Designing a minibinder against a peptidyl-prolyl isomerase

The surface our binder covers is made of strands and loops, with aromatic and aliphatic side chains lying among polar and acidic ones. It belongs to a peptidyl-prolyl cis-trans isomerase from unclassified Candidatus Dadabacteria.

Here is the target: MSNQAERGDTVTLNFDGRIEDGSTFHTFDETPITVELGSGSLVKGLEERILGMSEGEEKEFRVMPESGYGIEKPELIHTVGSDMFAKTDITPDIGMVLKTPHGNCHITRIEGGKVEISYNHPLAGRTLDYRVKVLKVVKK

And here is our starting minibinder, 73 residues long: MLFKAKKIYLYDLYGNYTEAEVLDSTEKGLKIKVDDKIYFLKLLSSDETTFRFISEDGDVYFFDKKLNVFIKI

Backbone model:
């Protein structure tokens, strides 16, 4: 009971994860991370699943976009003609950030004389798969 | 060299980003400049689609090679 992770505790974790579309990341073979639960340092859905875990406990779970990096909002996605860049020093490239009067967006697709931009988080709409092991819990 | 780009964008969990200048790129990581401060992002792992880094402050970022973005995780 005293070793269960609660908000305000500092936990040391191994975790690995996968973005469902095939991008993966791992920490199990790397330096563990140390975070304070409730500080906003972890994706919401990840933090929620770590709460209540004991030292040495390992779990696998899925985080849906609502508790991940957010849902994808179609109204934040726009397509422009590539010729709008013709009089600029800008050569469009995927991932490039553009400053606009409406804020910053990034290029998500370049095809057929068209450039798609998005004001969403780059991982909005993505499902995340995690495997987590709690190595240490330091109570508040 | 891990990166040829001179500028990178580091997204936080909420969609805010920090623009950073890449000063050096080696197999061990990235030396970057944000405003007037220099940071090192240590390479933790890589595969066909991603790189993953950790900052000196313990923040973990992954780089999605398809999306061409750095995102805090």
């Amino acid at each position: 009971m005293s070793n269960q992770a609660e908000r305000g505790d500092t936990v040391t974790l191994n975790f690995d994860g996968r973005i469902e579309d095939g991008s993966t990341f791992h920490t199990f073979d790397e330096t563990p991370i140390t975070v304070e639960l409730g500080s906003g340092s972890l994706v919401k859905g990840l933090e929620e699943r770590i709460l209540g875990m004991s030292e040495g406990e390992e779990k696998e779970f899925r985080v849906m976009p609502e508790s991940g990096y957010g849902i994808e909002k179609p109204e934040l996605i726009h397509t422009v003609g590539s010729d709008m860049f013709a009089k600029t020093d800008i050569t469009p490239d995927i991932g490039m950030v553009l400053k606009t009067p409406h804020g910053n967006c990034h290029i998500t697709r370049i095809e057929g004389g068209k450039v798609e931009i998005s004001y969403n988080h780059p991982l909005a709409g993505r499902t995340l798969d995690y495997r987590v092991k709690v190595l240490k819990v330091v109570k508040k | 060299m891990l990166f040829k780009a001179k500028k990178i964008y580091l997204y936080d969990l909420y969609g805010n980003y920090t623009e950073a200048e890449v000063l050096d790129s080696t197999e061990k990581g990235l030396k970057i400049k944000v405003d007037d401060k220099i940071y090192f992002l240590k390479l933790l792992s890589s595969d066909e689609t991603t790189f993953r880094f950790i900052s000196e402050d313990g923040d973990v970022y992954f780089f999605d090679k398809k999306l061409n973005v750095f995102i805090k995780i």

All the structures and binding effects are model predictions, so experiments might show something different. Each variant is built on the best design so far, the current lead, and compared with it.

We begin with Thr49→Lys, at a binder loop residue that grazes the target's Ser23 and Thr24. Adding it should make binding little different. The lysine hydrogen-bonds to the backbone of target Asp21, but a backbone bond to target Tyr69 disappears, perhaps cancelling the gain. We keep the starting design.

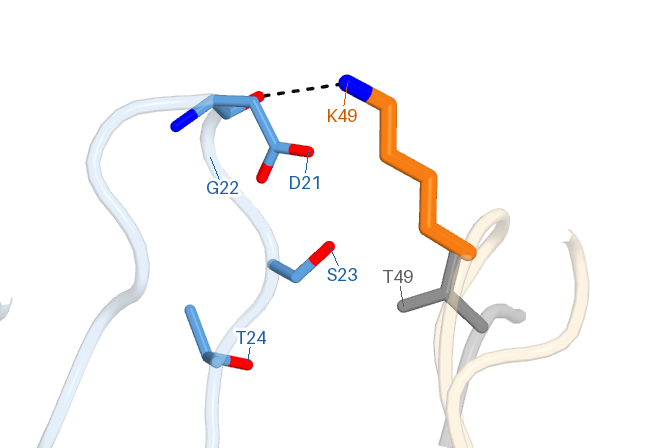
Thr49→Lys near target Asp21, Ser23 and Thr24, with the old side chain gray, the new one orange and target residues blue. Dashes in these pictures mark polar contacts in a single prediction; some don't hold up in repeat predictions, and the text doesn't count them.

Next come Ser45→Asp, Asp64→Glu and Asn68→Asp, replacing residues that hydrogen-bond to the target's Glu30, Ser23 and Ile94 backbone, respectively. Note that together they greatly weaken predicted affinity. No reliable binding arrangement emerges. Added negative charge may be repelled by this acidic surface, though we cannot blame any one substitution.

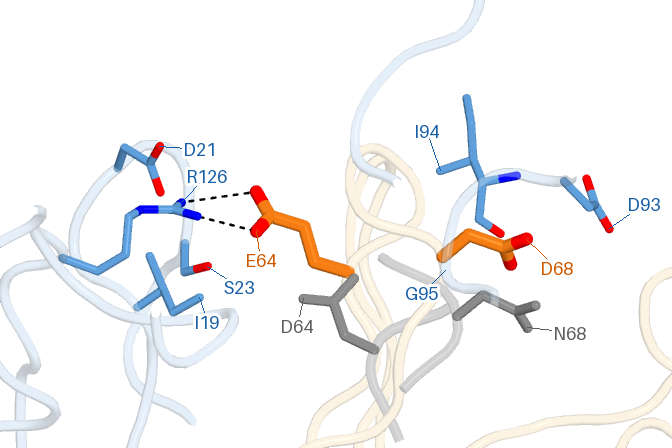
Asp64→Glu and Asn68→Asp near target Asp21, Ser23, Asp93 and Ile94.

Ile54→Val shortens a strand residue with no lasting target contact. Introducing it keeps modelled affinity about level, and the current lead stays. Valine makes no lasting contact either, which probably explains the indifference.

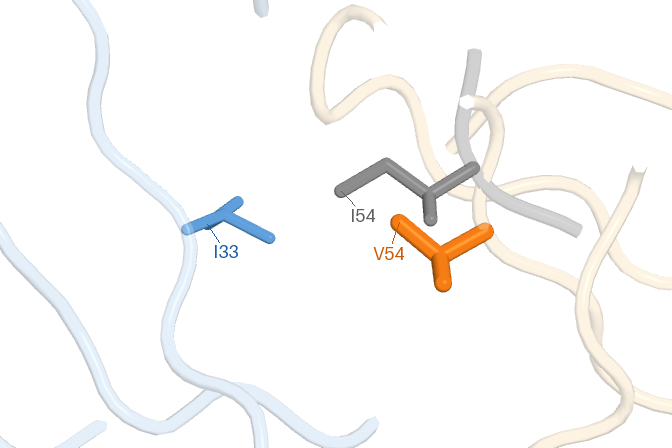
Ile54→Val near target Ile33.

Asp12→Lys reverses the charge of a strand residue whose backbone bonds to target His121. Predicted binding under this substitution is preserved. So is the bond, which needs no particular side chain. We keep aspartate.

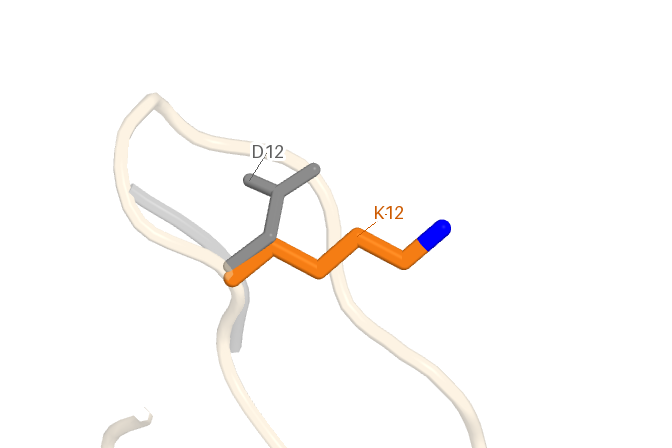
Asp12→Lys, with no target residue near enough to draw.

Leu13→Phe alters a loop residue resting against the target's Ser41, Leu42, Val43 and Tyr69. Introduced into the binder, it gives improved computed affinity, and this variant becomes the current lead. The ring meets the same partners and plausibly fills the space better. Elsewhere, binder Val60 now reaches target His26, and binder Val69 reaches target Gly95.

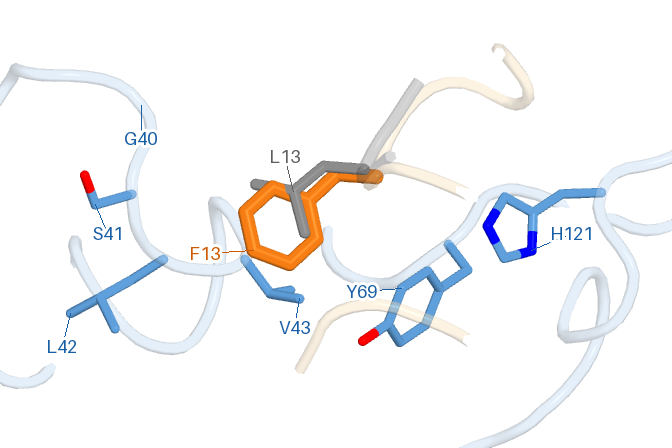
Leu13→Phe beside target Ser41, Leu42, Val43 and Tyr69.

Ile73→Leu changes the binder's terminal residue, which lies against target Phe25 and His26. Carrying it, the binder is expected to attach less firmly. Leucine meets target Phe15 and Gly17 instead, the binder shifts, and its Phe62 loses target Phe25. The two side chains are isomers, so shape is the likely cause.

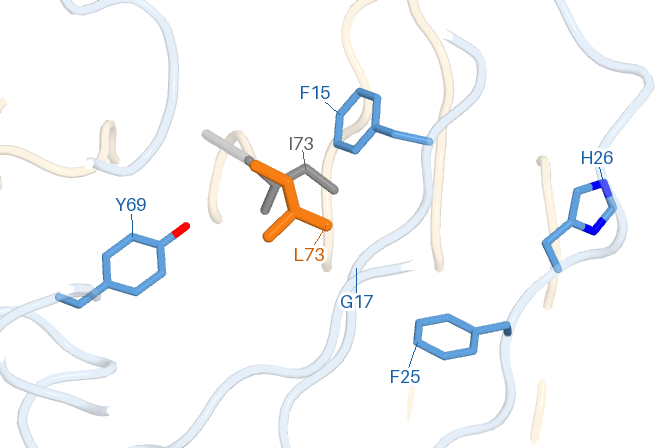
Ile73→Leu among target Phe15, Gly17, Phe25 and His26.

Tyr14→Lys replaces a loop residue that only brushes target His121. Adding it should make binding weaker. Lysine is just as peripheral, so local contacts do not explain this, although elsewhere binder Arg52 loses its bond to the backbone of target Thr24.

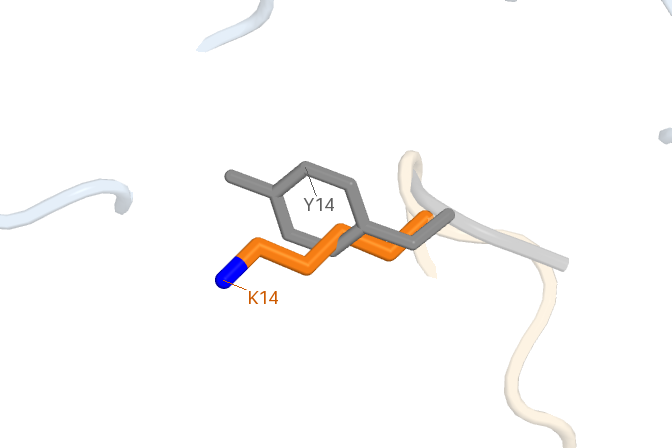
Tyr14→Lys, with no target residue close enough to show.

Now take Tyr17→Thr, Val60→Ser and Leu67→Phe. On the target, the tyrosine covers Val97 and Asn104, the valine touches His26, and the leucine skims several residues, including Arg126. The combination weakens predicted affinity. Threonine bonds to target Asn104 and phenylalanine leans on Arg126, but serine loses hold of His26. Lost nonpolar packing may outweigh the gains.

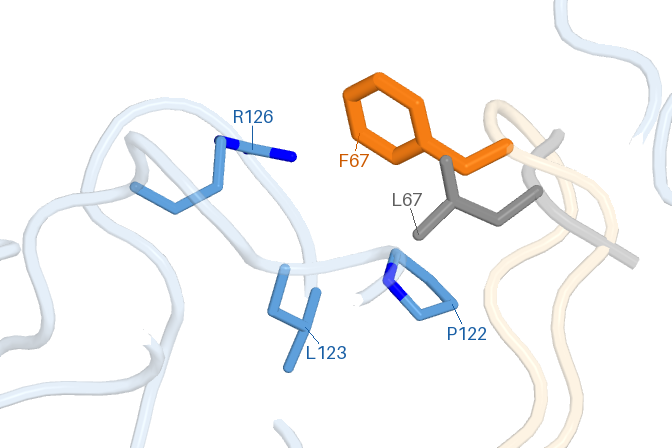
Leu67→Phe near target Pro122, Leu123 and Arg126.

Val69→Leu enlarges a strand residue seated on target Gly95 and Pro122. Introducing it lowers modelled affinity. Leucine keeps both partners and adds target His106, yet binder Val60 and Ile73 both lose target His26. Extra bulk here may disturb the fit elsewhere.

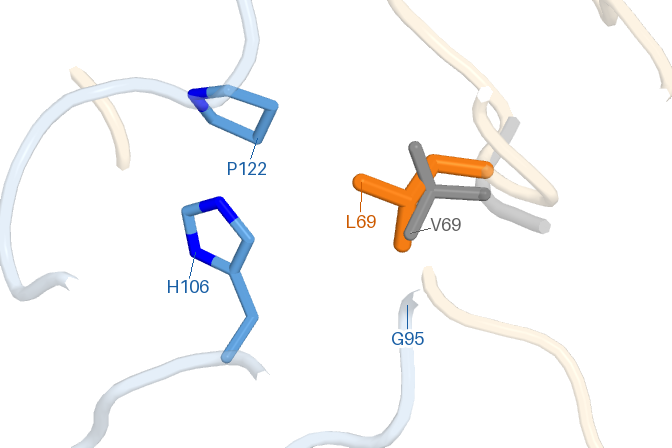
Val69→Leu beside target Gly95, His106 and Pro122.

Consider Tyr9→Phe, Phe13→Trp, Arg52→Tyr and Lys66→Arg together. The tyrosine touches target Val97, the phenylalanine sits on the target's Leu42 loop, and the lysine is marginal. The arginine bonds to the backbone of target Thr24, lies along Phe25 and His26, and forms a salt bridge with Glu30. Predicted binding under these substitutions is severely impaired, and no dependable complex emerges. An oversized tryptophan or the missing arginine could be responsible, but neither is tested alone.

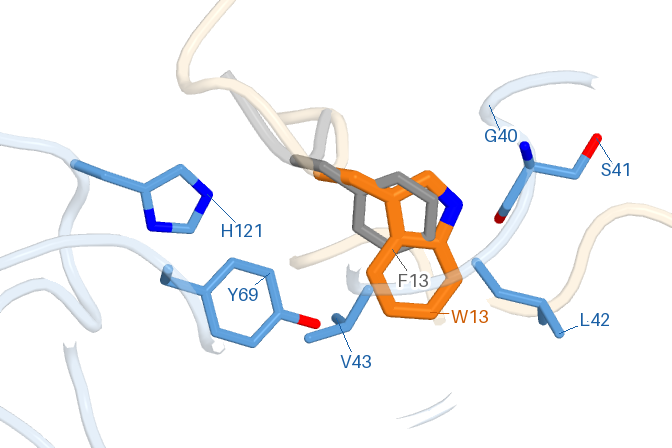
Phe13→Trp beside target Ser41, Leu42, Val43 and Tyr69.

Arg52→Tyr returns with Ser45→Tyr and Thr50→Ser. Beside that well-connected arginine, the original serine bonds to target Glu30 and the threonine grazes target Thr24. Introduced together, these give compromised computed affinity. Binder Tyr52 still holds target Thr24 and Phe25, but neither new tyrosine engages Glu30, and target His26 loses its packing partners. Those losses probably contribute.

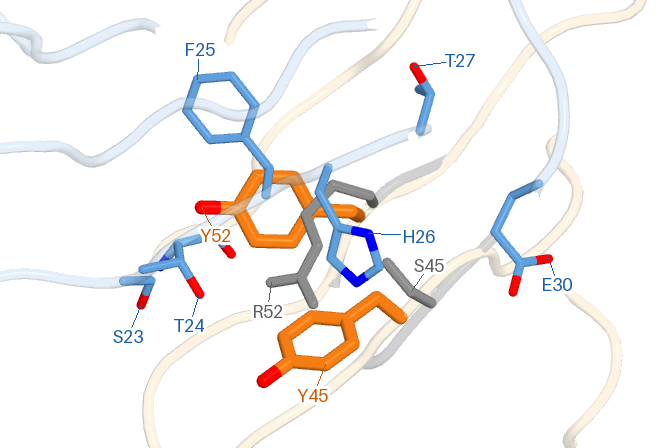
Arg52→Tyr and Ser45→Tyr near target Thr24, Phe25, His26 and Glu30.

Val60→Leu lengthens the strand residue touching target His26. Carrying it, the binder is expected to attach more firmly, and it joins the current lead. Leucine keeps His26 and reaches target Phe15 and Ile33, likely burying more hydrophobic surface. That fits the contact lost earlier with small, polar serine.

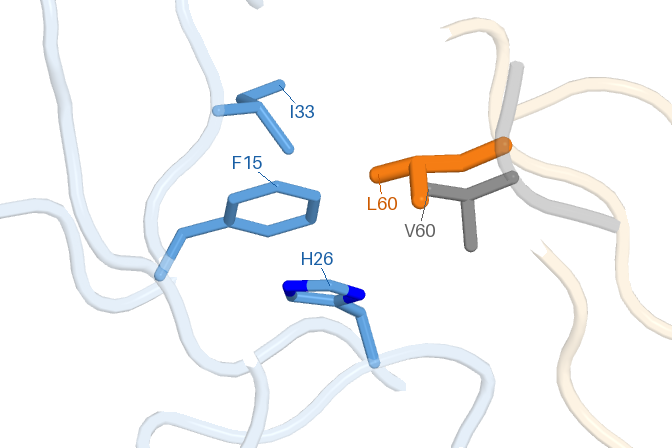
Val60→Leu beside target Phe15, His26 and Ile33.

Now we combine Asp12→Lys, Phe13→Ile, Tyr17→Leu and Ile73→Trp. On the target, the old residues meet His121, the Leu42 loop, the Val97 and Asn104 pair, and Phe25, respectively. Adding all four should leave binding about the same, so the current lead stands. Tryptophan keeps Phe25 and gains target Phe15, Leu46 and Tyr130, while isoleucine loses target Ser41 and leucine gives up a hydrogen bond to Asn104. Gains and losses may balance.

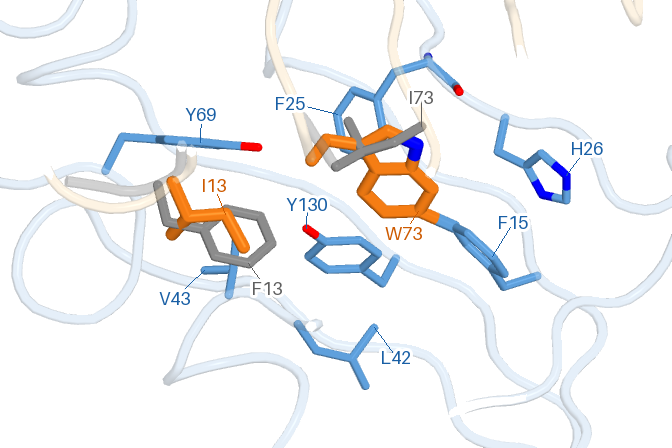
Phe13→Ile and Ile73→Trp among target Phe15, Phe25, Leu42, Val43 and Tyr130.

In Tyr11→Trp, Asp24→Glu and Asp64→His, three strand residues change. Binder Tyr11 rests on target Pro122, binder Asp24 has no regular partner, and binder Asp64 bonds to target Ser23. Note that this set improves predicted affinity, and all three go forward. Tryptophan spans target Val97, His106 and Pro122, while histidine bonds to target Asp21 as well as Ser23. Broader packing and less charge repulsion are both plausible reasons, and we cannot separate them.

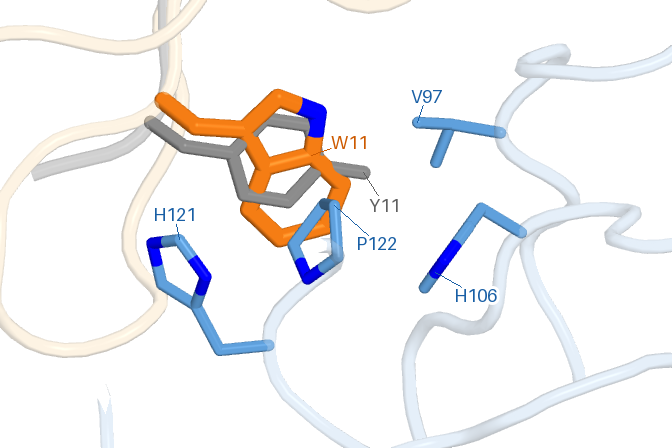
Tyr11→Trp beside target Val97, His106 and Pro122.

Lys72→Arg alters a strand residue whose backbone bonds to target Tyr69. Introducing it keeps modelled affinity roughly unchanged. The bond persists, presumably indifferent to the side chain, and we retain lysine.

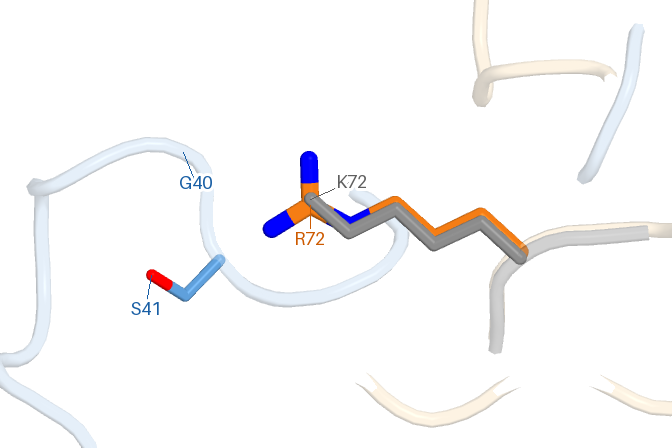
Lys72→Arg near target Gly40 and Ser41.

Next are Tyr17→Pro, Lys33→Arg, Ile54→Arg and Ser55→Leu. Of these strand residues, only the tyrosine consistently meets the target, at Val97 and Asn104. Predicted binding under this set is improved, and all four enter the current lead. Proline keeps only the packing against Asn104, while binder Arg54 bonds to the backbone of target Thr31. Arginine's reach may help, but the credit belongs to the group.

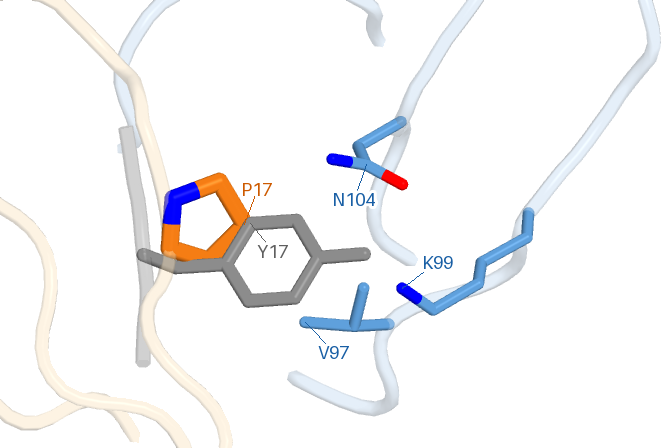
Tyr17→Pro near target Val97, Lys99 and Asn104.

Phe62→Met replaces a strand residue lying against target Phe25 and Leu123. Introduced into the binder, it gives a computed affinity that is essentially conserved. Methionine keeps Phe25 and trades Leu123 for target Ile19, apparently an even hydrophobic exchange. Phenylalanine stays.

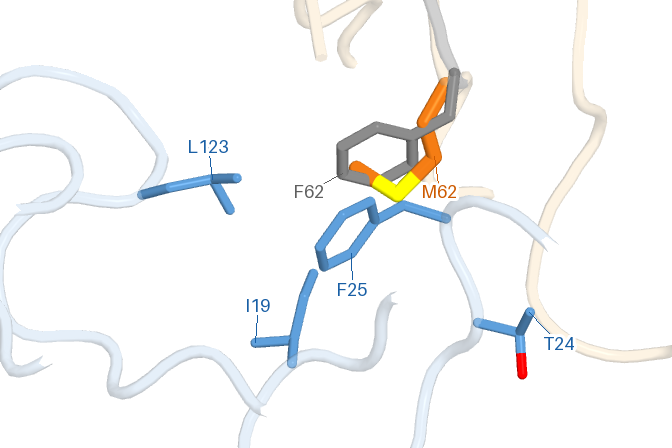
Phe62→Met among target Ile19, Phe25 and Leu123.

The best design overall therefore carries Tyr11→Trp, Leu13→Phe, Tyr17→Pro, Asp24→Glu, Lys33→Arg, Ile54→Arg, Ser55→Leu, Val60→Leu and Asp64→His. Its interface is modelled with confidence, and it is predicted to bind far better than the starting design.

Its sequence is: MLFKAKKIYLWDFYGNPTEAEVLESTEKGLKIRVDDKIYFLKLLSSDETTFRFRLEDGDLYFFHKKLNVFIKI

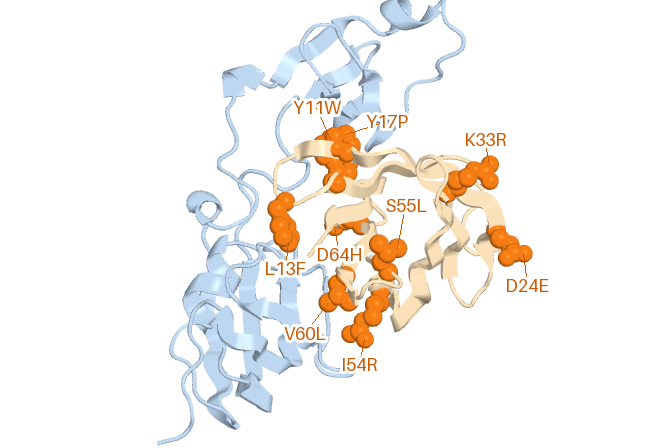
The whole final complex, with the target pale blue, the binder pale orange and side chains that differ from the start as orange spheres.

So what does this target want from a binder? The predictions favor hydrophobic side chains sized to their sites. The clearest cases, each tested alone, are phenylalanine at binder position 13, against the target's Leu42 loop, and leucine at 60, against target Phe15, His26 and Ile33. Position 62 accepts phenylalanine or methionine. Tryptophan at 11, histidine at 64 and arginine at 54 add contacts, but are supported only as members of groups.

The favored designs also keep serine at 45, bonded to target Glu30, and arginine at 52, lying along the target from Thr24 to Thr27, although its early salt bridge is absent from the final complex. Binder positions 12 and 72 bond through the backbone and tolerate the substitutions tried.

The predictions argue against leucine at 69 or 73, lysine at 14, and the combinations that add acids at 45 and 68, put serine at 60, or replace the arginine at 52 with tyrosine. A new contact is not enough on its own, so always check what the rest of the interface gives up for it.